The target is an archaeal MobA-like NTP transferase domain-containing protein: MNYFSLIDRTRQEPPPHERNIMHQLYAIVLAAGNSQRLGQPKAMVPIIMDGQEIPLIKWMVERLEASGITPIVVTNQDLLVPVTFAIPERSVLLNPAPEKGRTGTIQCGLATIISKAKGKRQLNVLIVPVDRPGFSNSTLEVLRHTDSTACPTKDGRGGHPVLITSSDVERIMLAEPETPLRDLISPMRINVADKYLHLNIDTPEDLENLQQIAEELR

The starting binder was this nanobody: QVQLVESGGGLVQAGGSLRLSCGASGTTGELLAAGWYRQASGKQRELVASILMNGYPSYADSVKGRFTISRDNAKNTVYLQMNSLKPEDTAVYYCKAVLLRNGRPYSYWGQGTQVTVSS

Modelled complex:
Amino acid sequence: MNYFSLIDRTRQEPPPHERNIMHQLYAIVLAAGNSQRLGQPKAMVPIIMDGQEIPLIKWMVERLEASGITPIVVTNQDLLVPVTFAIPERSVLLNPAPEKGRTGTIQCGLATIISKAKGKRQLNVLIVPVDRPGFSNSTLEVLRHTDSTACPTKDGRGGHPVLITSSDVERIMLAEPETPLRDLISPMRINVADKYLHLNIDTPEDLENLQQIAEELR
Amino acid sequence: QVQLVESGGGLVQAGGSLRLSCGASGTTGELLAAGWYRQASGKQRELVASILMNGYPSYADSVKGRFTISRDNAKNTVYLQMNSLKPEDTAVYYCKAVLLRNGRPYSYWGQGTQVTVSS
């Protein structure tokens, strides 16, 4: 059974407010990693929202969509089916070789985005690791209106999401998948006030923090 | 295996022009990105120009204003127009293309074409 095209059904007409934005903004959600410490994949960790349990990947995708950003989720073979069912009718792509590194996962998402964006002069893309959910909606808006490769920074440390622009998209696409992203881009740092910018979901303690953060980021 | 074939190289005097072309043989796919690289004797291969499917080009500083990358959508061919050539541009020039095939990106290299710029 081929899982690749089961759910890749991107809509042609974005919401009206997205038509007023100078550039359509895609996000590649990196969901190809597993965590041994959590006993389950990071993308599938549960969050309680309004009395309902939803997986982290669903919360992440819905947050991006609410900000007018089109998510493209890239995952691994083991997660393709559960992620596809968690976020029905959204783009879920397989990186068959996630061990080669993040650049390869990003390339999988970029291939689809480049194909969908034909005819557009500029191509800006957010890189959103599923285990780095602590950014605010205001940070997304700052990045949306930034015209060069950039990342949010707090306390002197760069964070996520990372915005990449067309020339860096070209560099990433032409690179070997094993080339570390830090060798391909040099993001401009934008100071933000996000309290949880540096949250990284890796341990059971991080899951408790995630629940509190999800409530605050509503 | 898809193979890219470069052509248009040769010997030219400084100040001259050459146009390189890069075409695919075999099965075609949607071209997502292409780049021209060069490798001078004893040096590492370097990217000099690139272009996305949407037509957005990018250039190394050493060639800006002199080189132009373009594509022909109907022929799935990539070109490098090289003007105001200098002896420092002497190198083997390689085309790299990324094609979308079966929903996945695949990279291909050409075999290279020699460009020699005499003083």

The site comprised two helical stretches of the target, roughly Gln107 to Ala117 and Ser166 to Leu174, and neighbouring loops. Numbering is sequential along each chain, without an antibody scheme. All structures were computed, and every effect on binding is a prediction from the modelled interface rather than a measurement.

## Candidate 1: Tyr56Leu

The binder's Tyr56, in CDR2, lay against target Ser166 and Ser167. With Tyr56Leu, the nanobody was predicted to bind much as before. Leucine met target Arg121 instead, perhaps an even trade, and the parent sequence was kept.

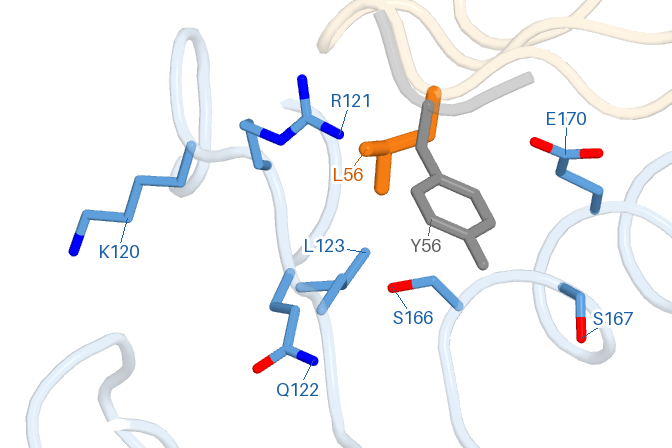
Tyr56Leu is shown with the old side chain gray, the new one orange, and target residues, including Arg121, Ser166 and Ser167, blue. Here and below, any dashes link polar atoms that lie close in one sampled model; only those that persist from model to model count as bonds in the text.

## Candidate 2: Ser50Leu and Arg104Pro

Ser50 in CDR2 hydrogen-bonded to target Glu170, while Arg104 in CDR3 rested on target Pro96. Predicted affinity after these changes came out lower. No reliable pose emerged to separate them, although leucine cannot replace serine's hydrogen bond.

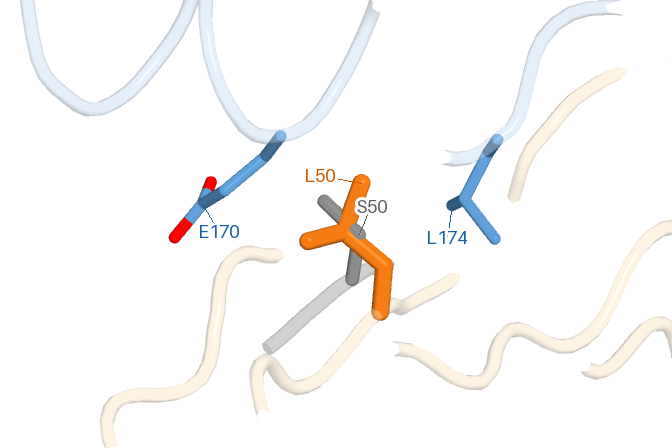
Ser50Leu is shown beside target Glu170 and Leu174.

## Candidate 3: Ser50Phe and Arg104Leu

The same partners of target Glu170 and Pro96 became phenylalanine and leucine. This left the computed hold looser than the parent's. The pose was again uncertain; both pairs removed the binder's Ser50 hydroxyl, a plausible but unproven cause.

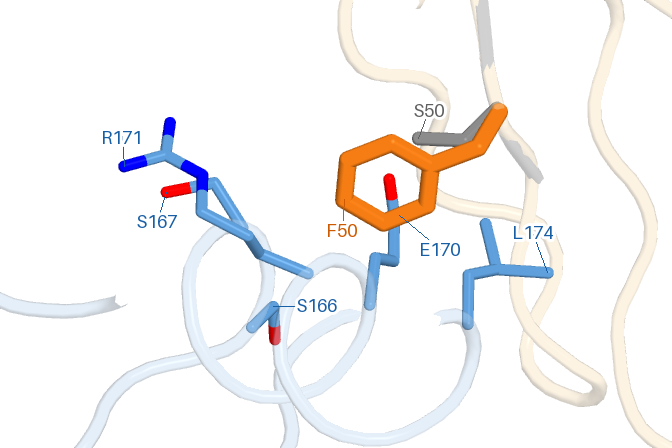
Ser50Phe is overlaid on the parent's pose near target Ser167, Glu170 and Leu174.

## Candidate 4: Ala34Tyr and Val98Trp

Ala34 in CDR1 grazed target Leu174, and Val98 in CDR3 sat against target Met173. Modelled with the target, the double variant seemed a weaker binder. It could not be placed reliably, so crowding by either aromatic side chain is only a guess.

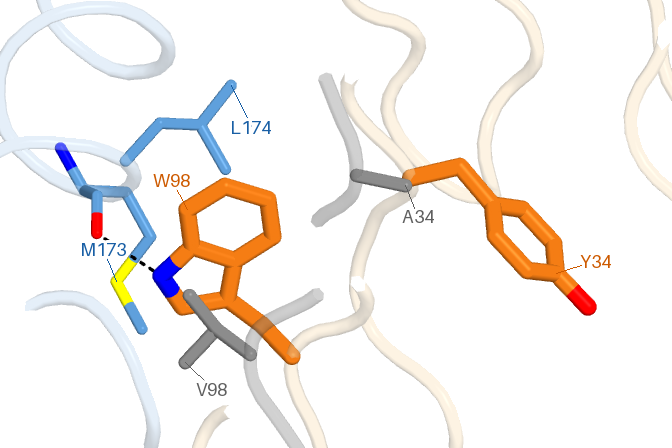
Ala34Tyr and Val98Trp appear with target Met173 and Leu174.

## Candidate 5: Arg104Asn

Here the binder's Arg104, on target Pro96, changed alone. With asparagine, the nanobody was expected to bind more avidly, and this became the parent sequence. Asn104 kept that contact, and binder Pro105 gained one with target Gln107. A long, charged side chain was apparently unnecessary against the proline ring.

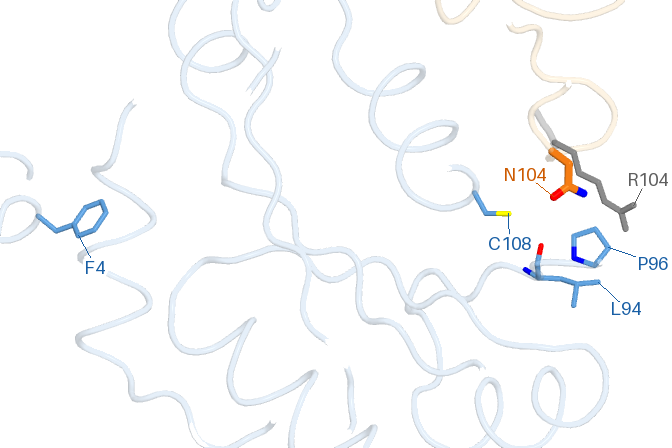
Arg104Asn is shown near target Leu94, Pro96 and Cys108.

## Candidate 6: Leu32Asp and Leu52Tyr

Leu32 in CDR1 nestled against target Ala111 and Ile114, and Leu52 in CDR2 against target Val169 and Glu170. Computed affinity following these changes was far lower, with no trustworthy pose. A carboxylate on a nonpolar patch could be costly, as could tyrosine's bulk.

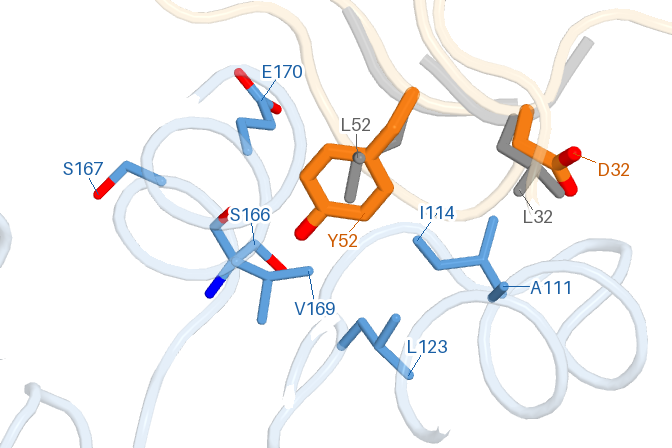
Leu32Asp and Leu52Tyr are overlaid on the parent's pose by target Ala111, Ile114, Val169 and Glu170.

## Candidate 7: Leu32Phe and Leu52Val

The same binder leucines, one against each target helix, now received hydrophobic replacements. These left the predicted grip far looser. There was no dependable pose, but the result suggests that shape matters, beyond hydrophobicity, at one or both positions.

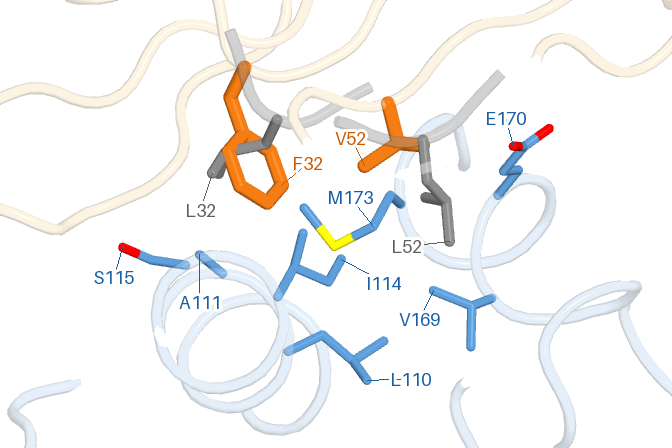
Leu32Phe and Leu52Val appear with target Ala111, Ile114, Val169 and Glu170.

## Candidate 8: Leu100Phe

Leu100 in CDR3 only brushed target Ala111 and Ser115. In the modelled complex, the Leu100Phe variant seemed no different as a binder. The ring engaged both residues more fully, and binder Ala33 reached target Leu174, but the extra contact brought no evident benefit. The parent sequence stood.

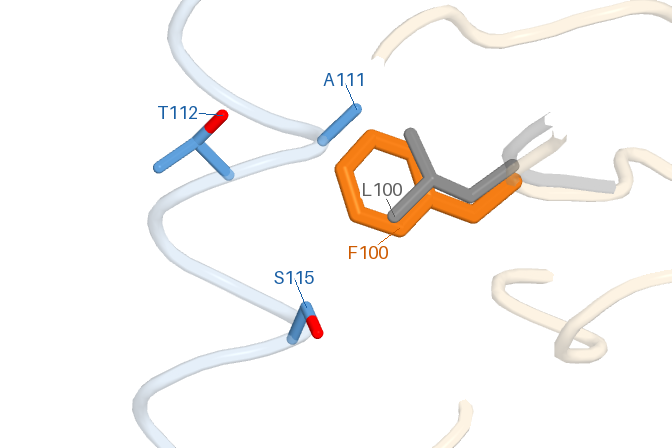
Leu100Phe is shown beside target Ala111, Thr112 and Ser115.

## Candidate 9: Ala33Val

In the parent, Ala33 of CDR1 scarcely reached target Met173. With Ala33Val, the nanobody was predicted to bind far more avidly, and the change was carried forward. Valine lay against target Glu170, Met173 and Leu174, its extra methyl groups probably filling space along that helix and burying nonpolar surface. Nearby contacts rearranged: binder Leu52 exchanged target Val169 for Ile114, and binder Glu30 lost its hydrogen bond to target Ser115.

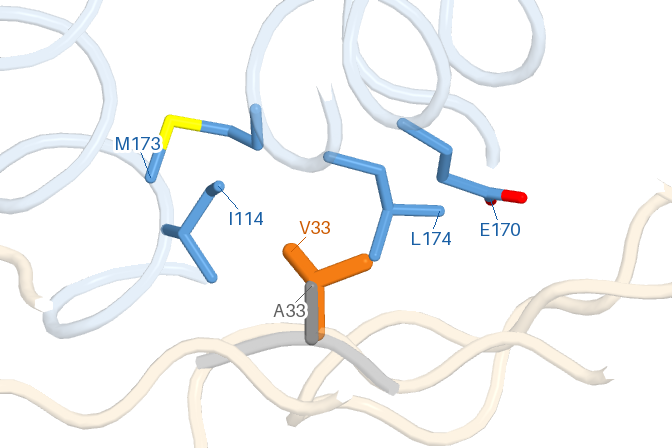
Ala33Val is shown among target Ile114, Glu170, Met173 and Leu174.

## Candidate 10: Leu52Asp and Asn104Gly

Binder Leu52 now touched target Ile114, Leu123 and Glu170, while Asn104 rested on target Pro96. Predicted affinity after both changes fell sharply. The pose shifted, Asp52 only grazed Glu170, and Gly104 made no consistent contact. Lost packing and repulsion between carboxylates seem likely causes, though the glycine may have contributed.

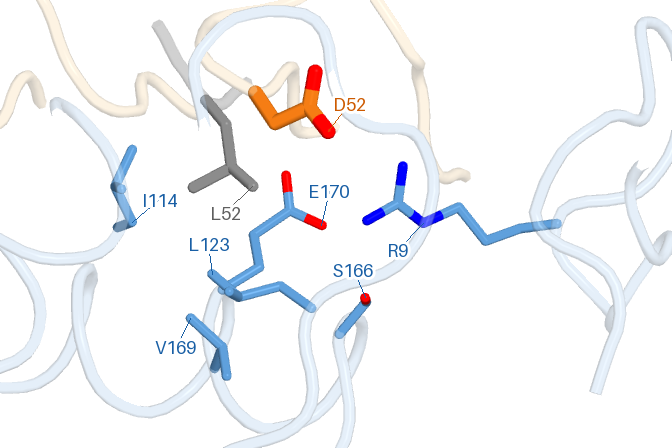
Leu52Asp appears with target Ile114, Leu123 and Glu170.

## Candidate 11: Met53Leu and Leu100Phe

Met53 in CDR2 skimmed target Ile114 and Ser115, as binder Leu100 did target Ala111 and Ser115. Together the changes tightened the computed hold, and both entered the parent sequence. Leu53 settled against Ile114, and Phe100 against Ala111 and Ser115. The earlier neutral result for Leu100Phe hints that leucine's nonpolar packing mattered, but that comparison used a different parent.

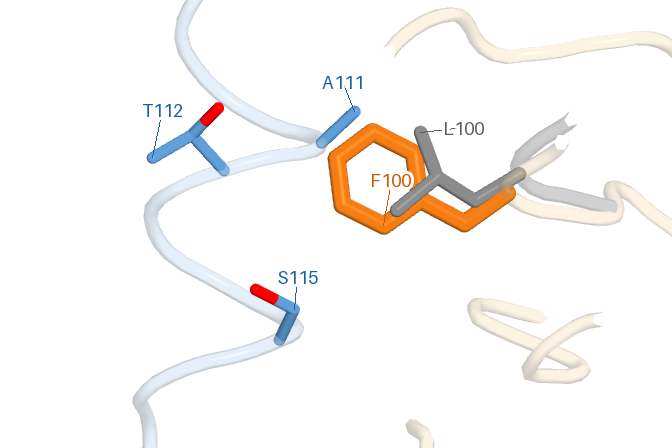
Leu100Phe is drawn with target Ala111, Thr112 and Ser115.

## Candidate 12: Pro57Ala and Asn104Leu

Pro57 in CDR2 lightly touched target Lys120 and Glu170, and binder Asn104 now only grazed target Leu94 and Pro96. The modelled variant seemed a stronger binder and became the parent sequence.

Leu104 lay against Pro96, while Ala57 remained marginal. The binder also gained a hydrogen bond from its Ile51 backbone to target Glu170, and a salt bridge from Glu30 to target Lys118. Removing proline may have let CDR2 adjust, and leucine suits a nonpolar ring, but neither change was isolated.

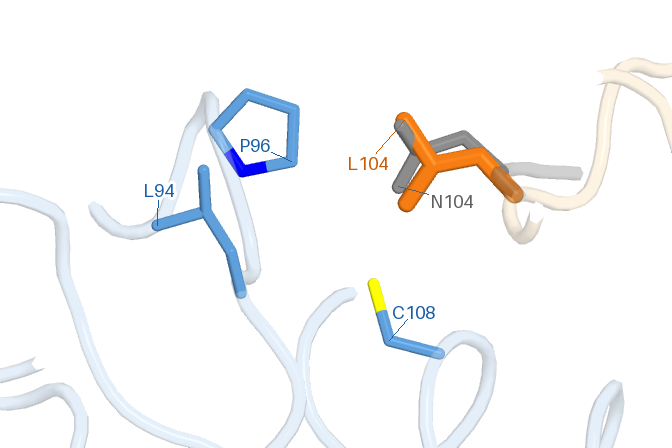
Asn104Leu is shown near target Leu94, Pro96 and Cys108.

## Candidate 13: Leu52Lys

Binder Leu52 sat against target Ser166, Val169 and Glu170. With lysine there, the nanobody was expected to bind far less avidly. Lys52 formed a salt bridge with Glu170, but the binder's Ile51 backbone bond and Glu30 salt bridge disappeared. The new ion pair probably could not repay those losses and the cost of putting charge beside target Ile114 and Leu123.

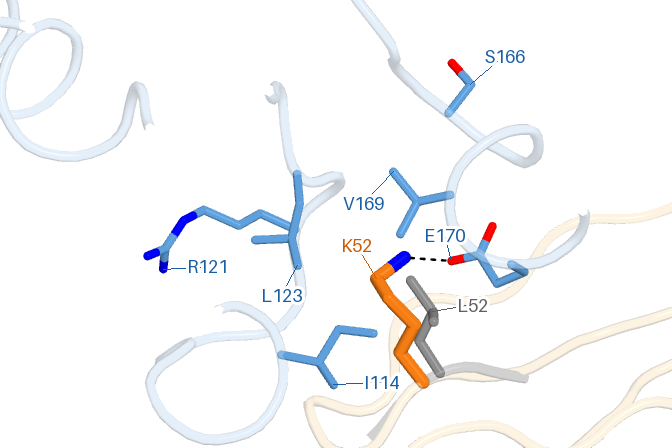
Leu52Lys appears among target Ile114, Leu123, Val169 and Glu170.

## Candidate 14: Ser50Trp and Leu52Ile

Both binder residues engaged target Glu170, Ser50 by hydrogen bonding and Leu52 by packing. Computed affinity following the pair turned out far lower. Trp50 hydrogen-bonded to Glu170 and the target's Ser167 backbone, yet the binder's Ile51 bond was lost, and Ile52 traded target Ser166 and Val169 for Leu123. Either indole bulk or isoleucine's branching may have disturbed the fit of CDR2.

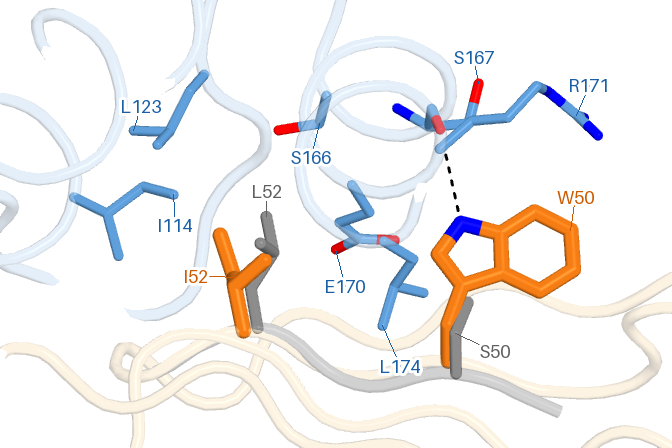
Ser50Trp and Leu52Ile are shown with target Leu123, Ser167, Glu170 and Leu174.

## Candidate 15: Leu32Gln and Ile51His

Binder Leu32 covered target Ala111 and Ile114, and the Ile51 backbone bonded to target Glu170. Changing both left the predicted hold much looser. In a shifted pose, Gln32 hydrogen-bonded to target Ser115 but left Ile114, while His51 had no stable contact. Polarity at either position could have unsettled the interface.

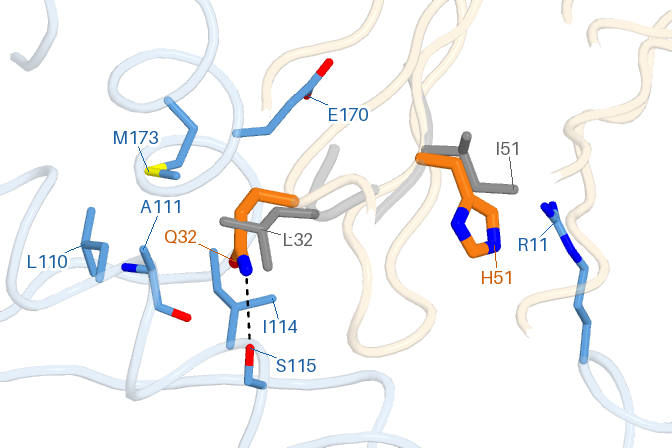
Leu32Gln and Ile51His appear with target Ala111, Ile114, Ser115 and Glu170.

## Candidate 16: Gly35Tyr and Leu53Phe

Gly35 in CDR1 just reached target Leu174, and binder Leu53 leaned on target Ile114 and Lys118. Once modelled, this variant seemed a far weaker binder. Either ring might have lacked room, but without a credible pose the contacts offer no explanation.

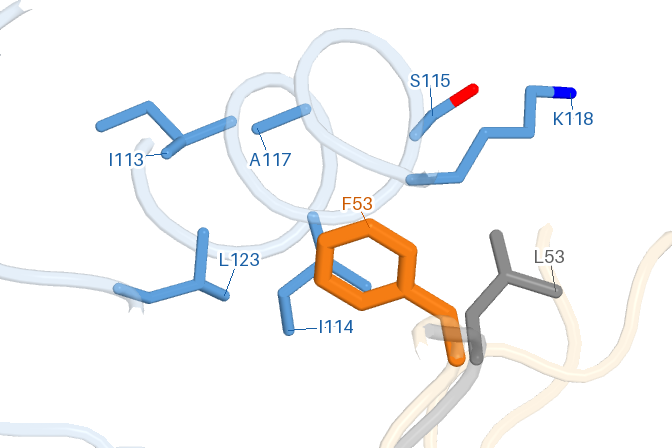
Leu53Phe is overlaid on the parent's pose beside target Ile114 and Lys118.

## The resulting design

The best design was candidate 12, carrying Ala33Val, Met53Leu, Pro57Ala, Leu100Phe and Arg104Leu. It had a confidently modelled interface and was predicted to bind far better than the starting nanobody.

Its sequence was: QVQLVESGGGLVQAGGSLRLSCGASGTTGELLVAGWYRQASGKQRELVASILLNGYASYADSVKGRFTISRDNAKNTVYLQMNSLKPEDTAVYYCKAVLFRNGLPYSYWGQGTQVTVSS

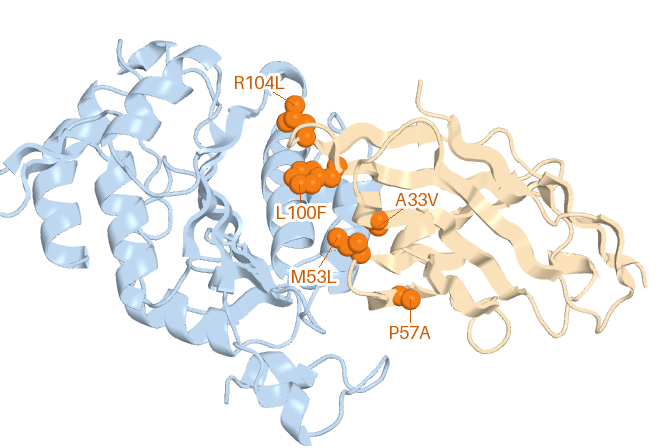
The final complex shows the target in pale blue and the binder in pale orange, with side chains that differ from the start as orange spheres.

The predictions favor aliphatic binder side chains fitted closely to the two target helices: Leu32 and Leu53 against Ile114, Leu52 against Val169 and Glu170, and Val33, the clearest single gain, against Glu170, Met173 and Leu174. In CDR3, they favor asparagine or leucine at 104 beside target Pro96, and accept phenylalanine at 100.

The favored models also have polar anchors. Binder Ser50, Ser58 and the Ile51 backbone hydrogen-bond to target Glu170, while binder Glu30 and Lys96 pair with target Lys118 and Glu176, respectively.

The predictions argue most directly against charge at binder position 52, where every variant lacking leucine fared far worse. They also disfavor replacing Leu32, Ser50 or Ile51, or adding aromatic bulk at 34, 35, 53 or 98, though that evidence comes only from paired changes.